# Editing a minibinder against a DUF4625 domain-containing protein

The target is a DUF4625 domain-containing protein from a Flavobacteriales bacterium.

Target sequence: MKKIFFLAPMLIIFSCQVQNEPPIINSVNLTSSNIQKVEGAFLEFNYDFSDDSGLNQFRASILDNFENARFQSAPWNWEKDYDLSGTSSIDTIQVALPYPDLEPGRYELTITVQDINEAETVKKNIFYIYEYE

Starting binder sequence: GPEEAEAAFKAAGVDPDDLHELEINIRVADSNAKKGNFAKHNKYAQKVLDLAEFLGVPEEVVQKAKRLFEEMAQ

The two are predicted to dock like this:
Amino acid sequence: MKKIFFLAPMLIIFSCQVQNEPPIINSVNLTSSNIQKVEGAFLEFNYDFSDDSGLNQFRASILDNFENARFQSAPWNWEKDYDLSGTSSIDTIQVALPYPDLEPGRYELTITVQDINEAETVKKNIFYIYEYE
Amino acid sequence: GPEEAEAAFKAAGVDPDDLHELEINIRVADSNAKKGNFAKHNKYAQKVLDLAEFLGVPEEVVQKAKRLFEEMAQ
Repeated sequence: MKKIFFLAPMLIIFSCQVQNEPPIINSVNLTSSNIQKVEGAFLEFNYDFSDDSGLNQFRASILDNFENARFQSAPWNWEKDYDLSGTSSIDTIQVALPYPDLEPGRYELTITVQDINEAETVKKNIFYIYEYE
Repeated sequence: GPEEAEAAFKAAGVDPDDLHELEINIRVADSNAKKGNFAKHNKYAQKVLDLAEFLGVPEEVVQKAKRLFEEMAQ
């Protein structure tokens, strides 16, 4: 009795996926969430990021956070990329108000942190600009 | 005054973040009325009314706020 079991070589293309955990935003804290519109004013925030794989950069962006974009003439449409390195980064950032060309109202700071594998984590922080005594 | 407008929006159940945005614009409008800058008063009063309508604030509250802004401009 000769039965040859054909072990067909199964060409298993293993997608070697290294599971990458996204970067951790341990904190983003605004020094004040209420900023008077005066010359020389700034938004200030402190951050604490970590990622076991390694940090690459973060982007800070500010938009007039009116969902309908009714205030498209709002003067603060701003973003900046910041280089990061290592597995931990803690710092303080100041962003100058574009005085006098901004409207009082509600704004949103969006922080997007990217690790070296391009995984991202996002945190949003609301703040306000006021113009009265 | 501006406190009465703020209280009306708070009583209407506007969430804290939206209420704060309304309060900023109410106070900017009031400040300009007190300085006699009625063009800016009207601009920021209209921003309050537009925001309130966007948020779905009841029309009766919006009309109350409109009357209060007219009083501020006297």

All structures and outcomes here are computed predictions, and none has been tested by experiment.

## 1. Glu21→Gln

Glu21, on the binder's second helix, lies against the target's Arg106. The edit replaces its carboxylate with a neutral amide of similar size.

In the prediction, Glu21→Gln seems to hurt binding badly. The model can no longer place the binder on the target with confidence, so there are no new contacts to interpret. Since shape changes little, the negative charge beside Arg106 is probably what matters. The starting design remains the parent for the next edit.

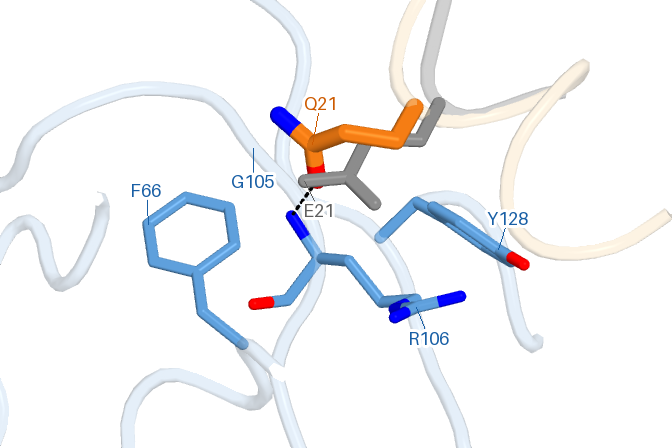
Glu21→Gln near target Phe66, Gly105, Arg106 and Tyr128, with the old side chain in gray, the new one in orange and target residues in blue. Each close-up shows one of several predicted models, with close polar atoms joined by dashes; only those that persist from model to model count as bonds in the text.

## 2. Asp50→Ser

Asp50, on the binder's third helix, only grazes the target's Arg70.

The predicted verdict on this mutant is an equivalent binder. The shorter, neutral serine makes no lasting contact with the target, which suggests that the aspartate contributes little in this parent. Opposite charges at the edge of each other's reach need not make a useful pair. Asp50 stays.

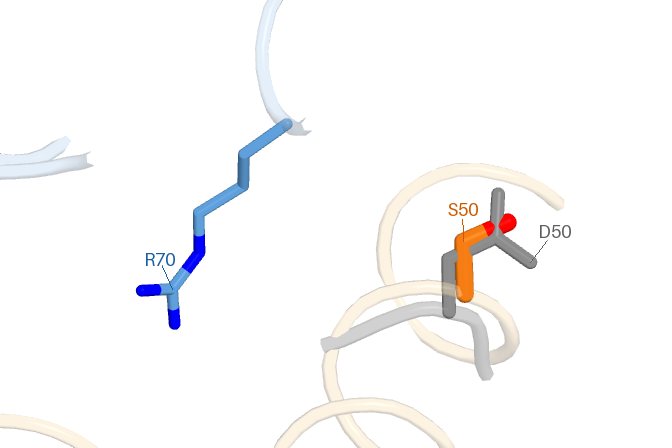
Asp50→Ser with target Arg70.

## 3. Arg27→Asp

The binder's Arg27, on the second helix, rests against the target's Tyr132. Aspartate shortens the side chain and reverses its charge.

Against the target, this mutant is predicted to perform far worse than the parent, and no reliable bound arrangement emerges. Aspartate may be too short to cover the tyrosine ring, and it brings negative charge toward a target segment that includes Glu131 and Glu133. The edit is dropped.

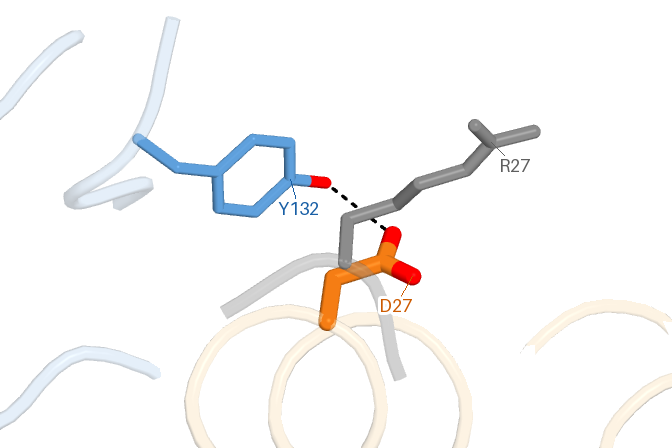
Arg27→Asp with target Tyr132.

## 4. Asp17→Arg

Asp17, on the binder's second helix, hydrogen bonds to the target's Tyr128 through both side chain and backbone.

Asp17→Arg is likely a wash for predicted binding. Arginine keeps the backbone bond and leans on the target's Ile126, but gives up the side-chain bond and puts positive charge near the target's Arg106. These effects may cancel, or the backbone bond may be the main contribution. The parent keeps Asp17.

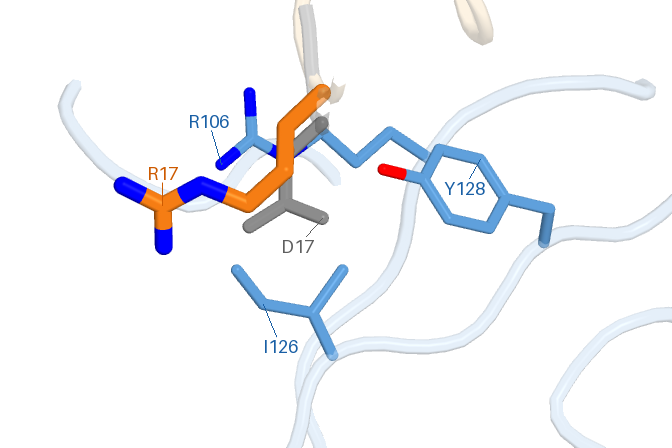
Asp17→Arg with target Arg106, Ile126 and Tyr128.

## 5. His20→Gln

The binder's His20, on the second helix, hydrogen bonds to the target's Asn34 and sits against its Tyr128.

This edit seems to hurt predicted binding. Glutamine preserves both interactions, so the contacts do not explain the loss. Possibly a flat, rigid imidazole fits the tyrosine better than a flexible amide does. His20 is retained.

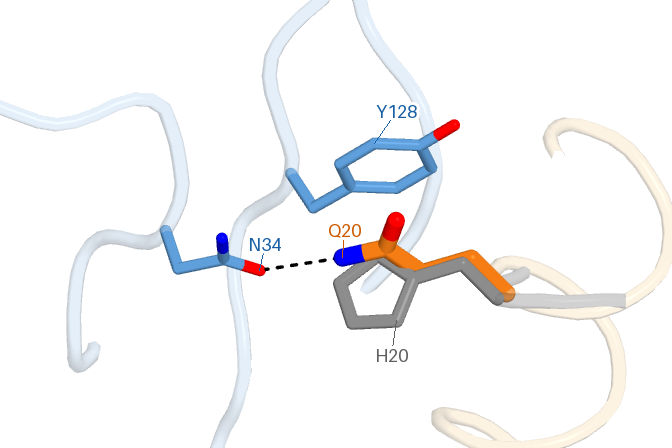
His20→Gln with target Asn34 and Tyr128.

## 6. Asp18→Ser

Asp18, on the binder's second helix, forms a salt bridge with the target's Arg106.

The mutant comes out as an equivalent binder in the prediction. Serine loses the bridge and only brushes Arg106. Exposed salt bridges often add little, because water solvates the separate charges well, and that may be the case here. The parent is unchanged.

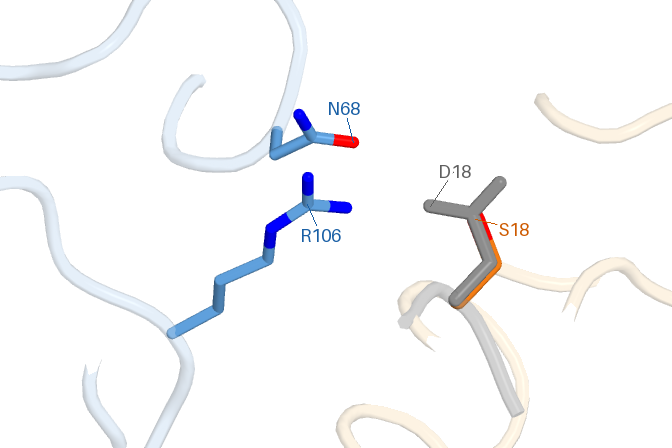
Asp18→Ser with target Asn68 and Arg106.

## 7. Glu21→Ile

This edit puts a branched hydrocarbon in place of the binder glutamate that lies against the target's Arg106.

The mutant is predicted to perform worse than the parent. Isoleucine still touches Arg106 but cannot complement its charge. Taken with the glutamine result, this suggests that filling the space is not enough and that the site prefers an acid. Glu21 stays.

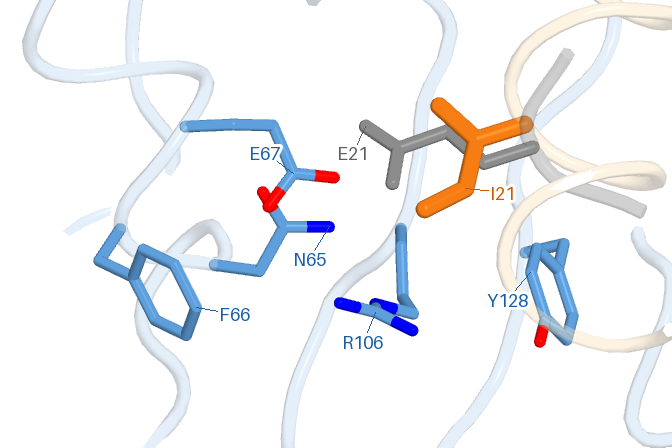
Glu21→Ile with target Asn65, Phe66, Glu67, Arg106 and Tyr128.

## 8. Lys47→Arg

Lys47, on the binder's third helix, lies against the target's Phe71 and forms a salt bridge with its Glu103.

Lys47→Arg is likely an improvement, according to the model. Arginine keeps both interactions and also fits closely against Glu103. Its broad, flat guanidinium group probably serves this pairing of an aromatic ring and an acid better than lysine's small amino group. This mutant becomes the parent.

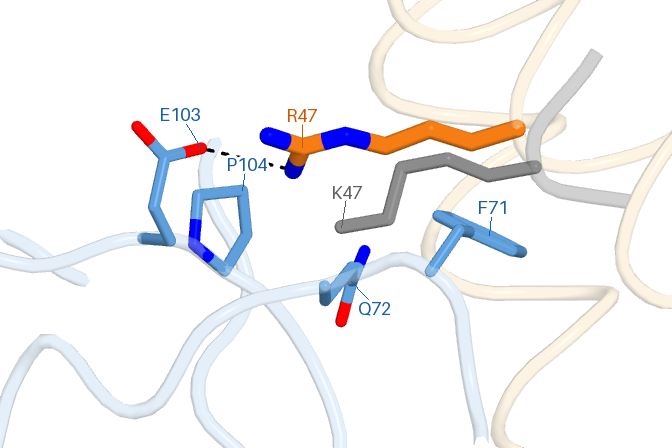
Lys47→Arg with target Phe71, Gln72, Glu103 and Pro104.

## 9. Glu21→Ile with Arg47 present

In the new parent, the binder's Glu21 still lies against the target's Arg106 and now forms salt bridges with both Arg70 and Arg106.

Here isoleucine seems to hurt predicted binding severely. It touches the target's Phe66 and Arg106, but the bridges are gone. The penalty is larger than before, plausibly because the glutamate does more electrostatic work in this parent. The cost of an edit can depend on its background. Glu21 is kept.

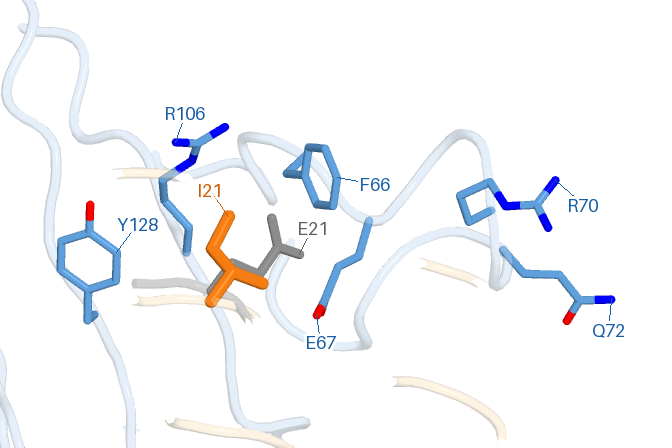
Glu21→Ile with target Phe66, Glu67, Arg70, Gln72, Arg106 and Tyr128.

## 10. Tyr44→Trp

The binder's Tyr44, on the third helix, hydrogen bonds to the target's Glu103 and rests on its Pro104.

The predicted verdict is a greatly impaired binder. Tryptophan contacts both target residues but makes no hydrogen bond to Glu103, and the binder's Arg47 loses its contact with the target's Phe71. The larger ring may disturb the fit of its neighbours, so the damage need not come from the missing bond. The edit is dropped.

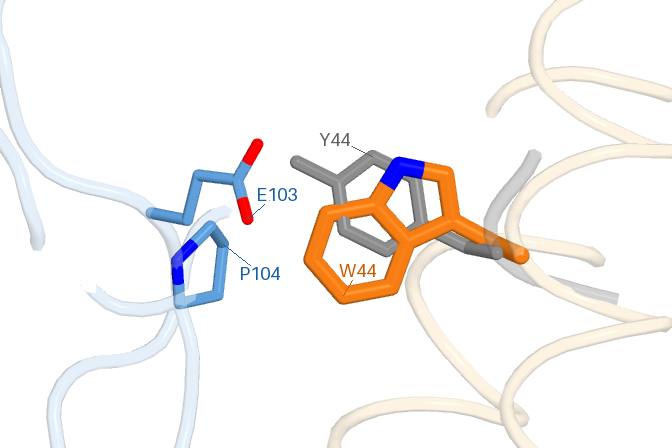
Tyr44→Trp with target Glu103 and Pro104.

## 11. Asn25→Tyr

Asn25, on the binder's second helix, has no persistent contact with the target. Tyrosine is longer and aromatic.

Against the target, this mutant is predicted to outperform the parent. The new ring reaches the target's Phe71 and Gly105, probably burying surface that asparagine leaves unused. Glycine has no side chain, so a ring can approach its backbone closely. The binder's Tyr44 loses its hydrogen bond to the target's Glu103, which suggests that this bond is dispensable. Tyr25 is carried forward with Arg47.

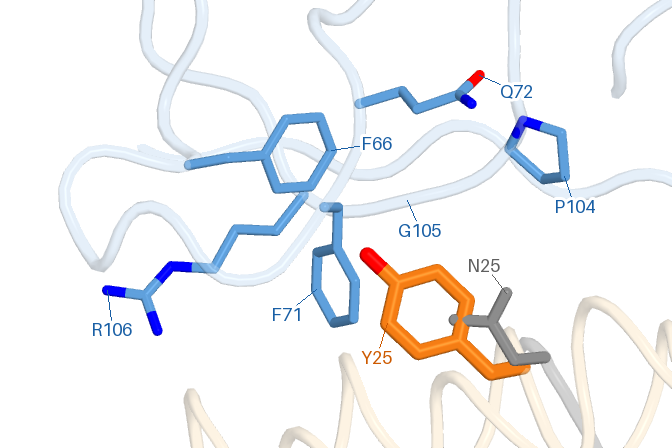
Asn25→Tyr with target Phe66, Phe71, Gln72, Pro104, Gly105 and Arg106.

## 12. Val28→Glu

The binder's Val28, on the second helix, touches the target's Pro104, Glu131 and Tyr132.

Val28→Glu is likely a gain in predicted binding. Glutamate keeps those contacts and adds hydrogen bonds to the backbone of Glu131 and Tyr132. Backbone NH groups are good partners for a carboxylate, and these bonds apparently outweigh repulsion from the Glu131 side chain. Elsewhere, binder Ser31 meets target Tyr132, while binder Ile24 loses touch with target Pro104. Glu28 joins Tyr25 and Arg47 in the parent.

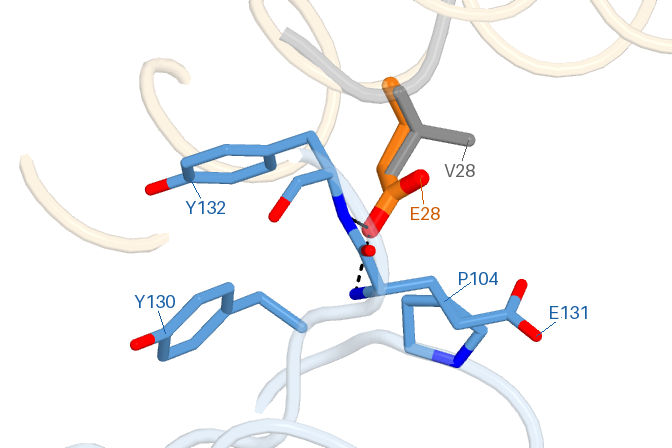
Val28→Glu with target Pro104, Tyr130, Glu131 and Tyr132.

## 13. Asp17→Tyr

In this parent, the binder's Asp17 touches the target's Ile126 and hydrogen bonds through its backbone to the target's Tyr128.

The edit seems not to matter for predicted binding. Tyrosine makes the same contacts. Acidic, basic and aromatic residues all serve here, which points to the backbone bond as the useful feature. Asp17 stays.

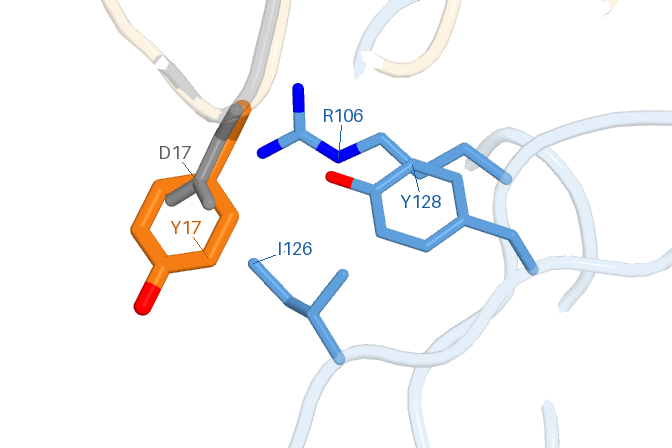
Asp17→Tyr with target Arg106, Ile126 and Tyr128.

## 14. Gly1→Gln

Gly1, in the loop at the binder's N terminus, makes no stable contact with the target.

The model's verdict is an equivalent binder. Glutamine does not engage the target either. Binder Ile24 regains contact with target Pro104, and binder Leu51 loses contact with target Phe71. With the edit so far from the interface, these shifts may simply reflect variation between predictions. The parent keeps Gly1.

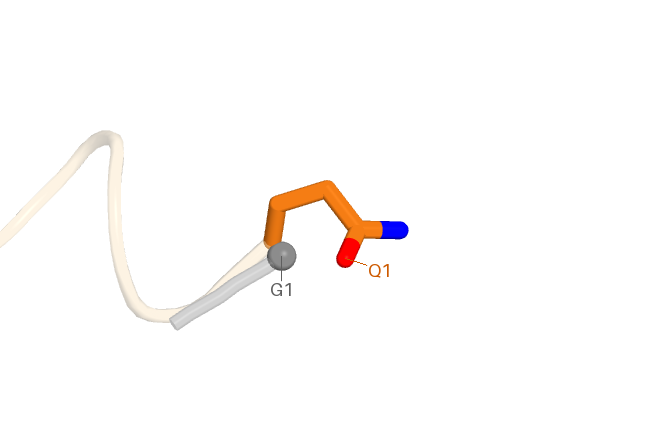
Gly1→Gln, with no target residue close enough to be drawn.

## 15. Ser31→Tyr

The binder's Ser31, on the second helix, touches the target's Tyr132.

This mutant is predicted to perform on par with the parent. Tyrosine keeps that contact and extends to the target's Glu133. That residue ends the target chain and is probably mobile and exposed, so touching it may be worth little. Ser31 is retained.

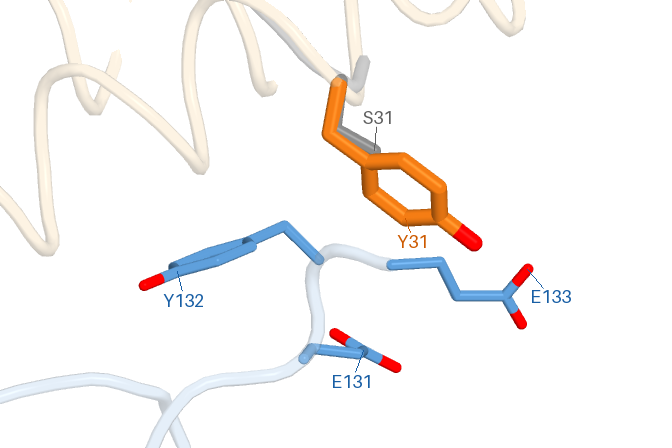
Ser31→Tyr with target Glu131, Tyr132 and Glu133.

## 16. Arg27→Tyr

The binder's Arg27 still rests against the target's Tyr132. This edit removes its charge while keeping a large side chain.

Arg27→Tyr is likely to make no difference to predicted binding. The ring maintains the contact with Tyr132. Again, binder Ile24 picks up target Pro104 and binder Leu51 lets go of target Phe71. Positive charge therefore looks unnecessary here, and aspartate's poor result, in an earlier parent, more likely reflects its short reach or negative charge. Arg27 stays.

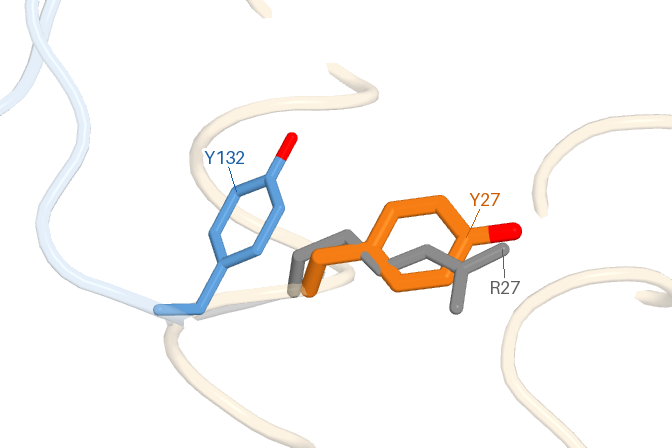
Arg27→Tyr with target Tyr132.

## The best design

The best design is Asn25→Tyr/Val28→Glu/Lys47→Arg. It is predicted to bind far better than the starting design, and its interface is modelled with confidence.

Final binder sequence: GPEEAEAAFKAAGVDPDDLHELEIYIREADSNAKKGNFAKHNKYAQRVLDLAEFLGVPEEVVQKAKRLFEEMAQ

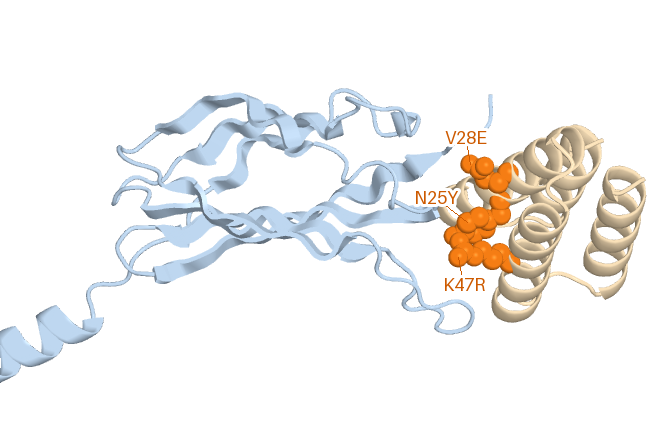
The final complex, with the target in pale blue, the binder in pale orange and the side chains that differ from the start as orange spheres.

## What this target wants from a binder

The binder's second and third helices carry the interface. On the second, the predictions favor glutamate at position 21, facing the target's Arg106, and histidine over glutamine at 20, against the target's Tyr128. They favor tyrosine at 25, reaching target Phe71 and Gly105, and glutamate at 28, bonding to the backbone of target Glu131 and Tyr132. Position 27 appears to need a large side chain beside target Tyr132, with arginine and tyrosine both serving.

On the third helix, the predictions favor arginine at 47, engaging target Phe71 and Glu103, and tyrosine at 44, against target Pro104. The binder's Ile24, Lys43, Leu51 and Phe54 also contact the target, but their preferences are untested. Binder positions 1, 17, 18, 31 and 50 tolerate the edits tried without predicted gain.

The predictions argue most strongly against removing the acid at 21, placing aspartate at 27 and enlarging Tyr44 to tryptophan. They favor keeping those features while reaching unused aromatic surface and backbone hydrogen-bond partners on the target.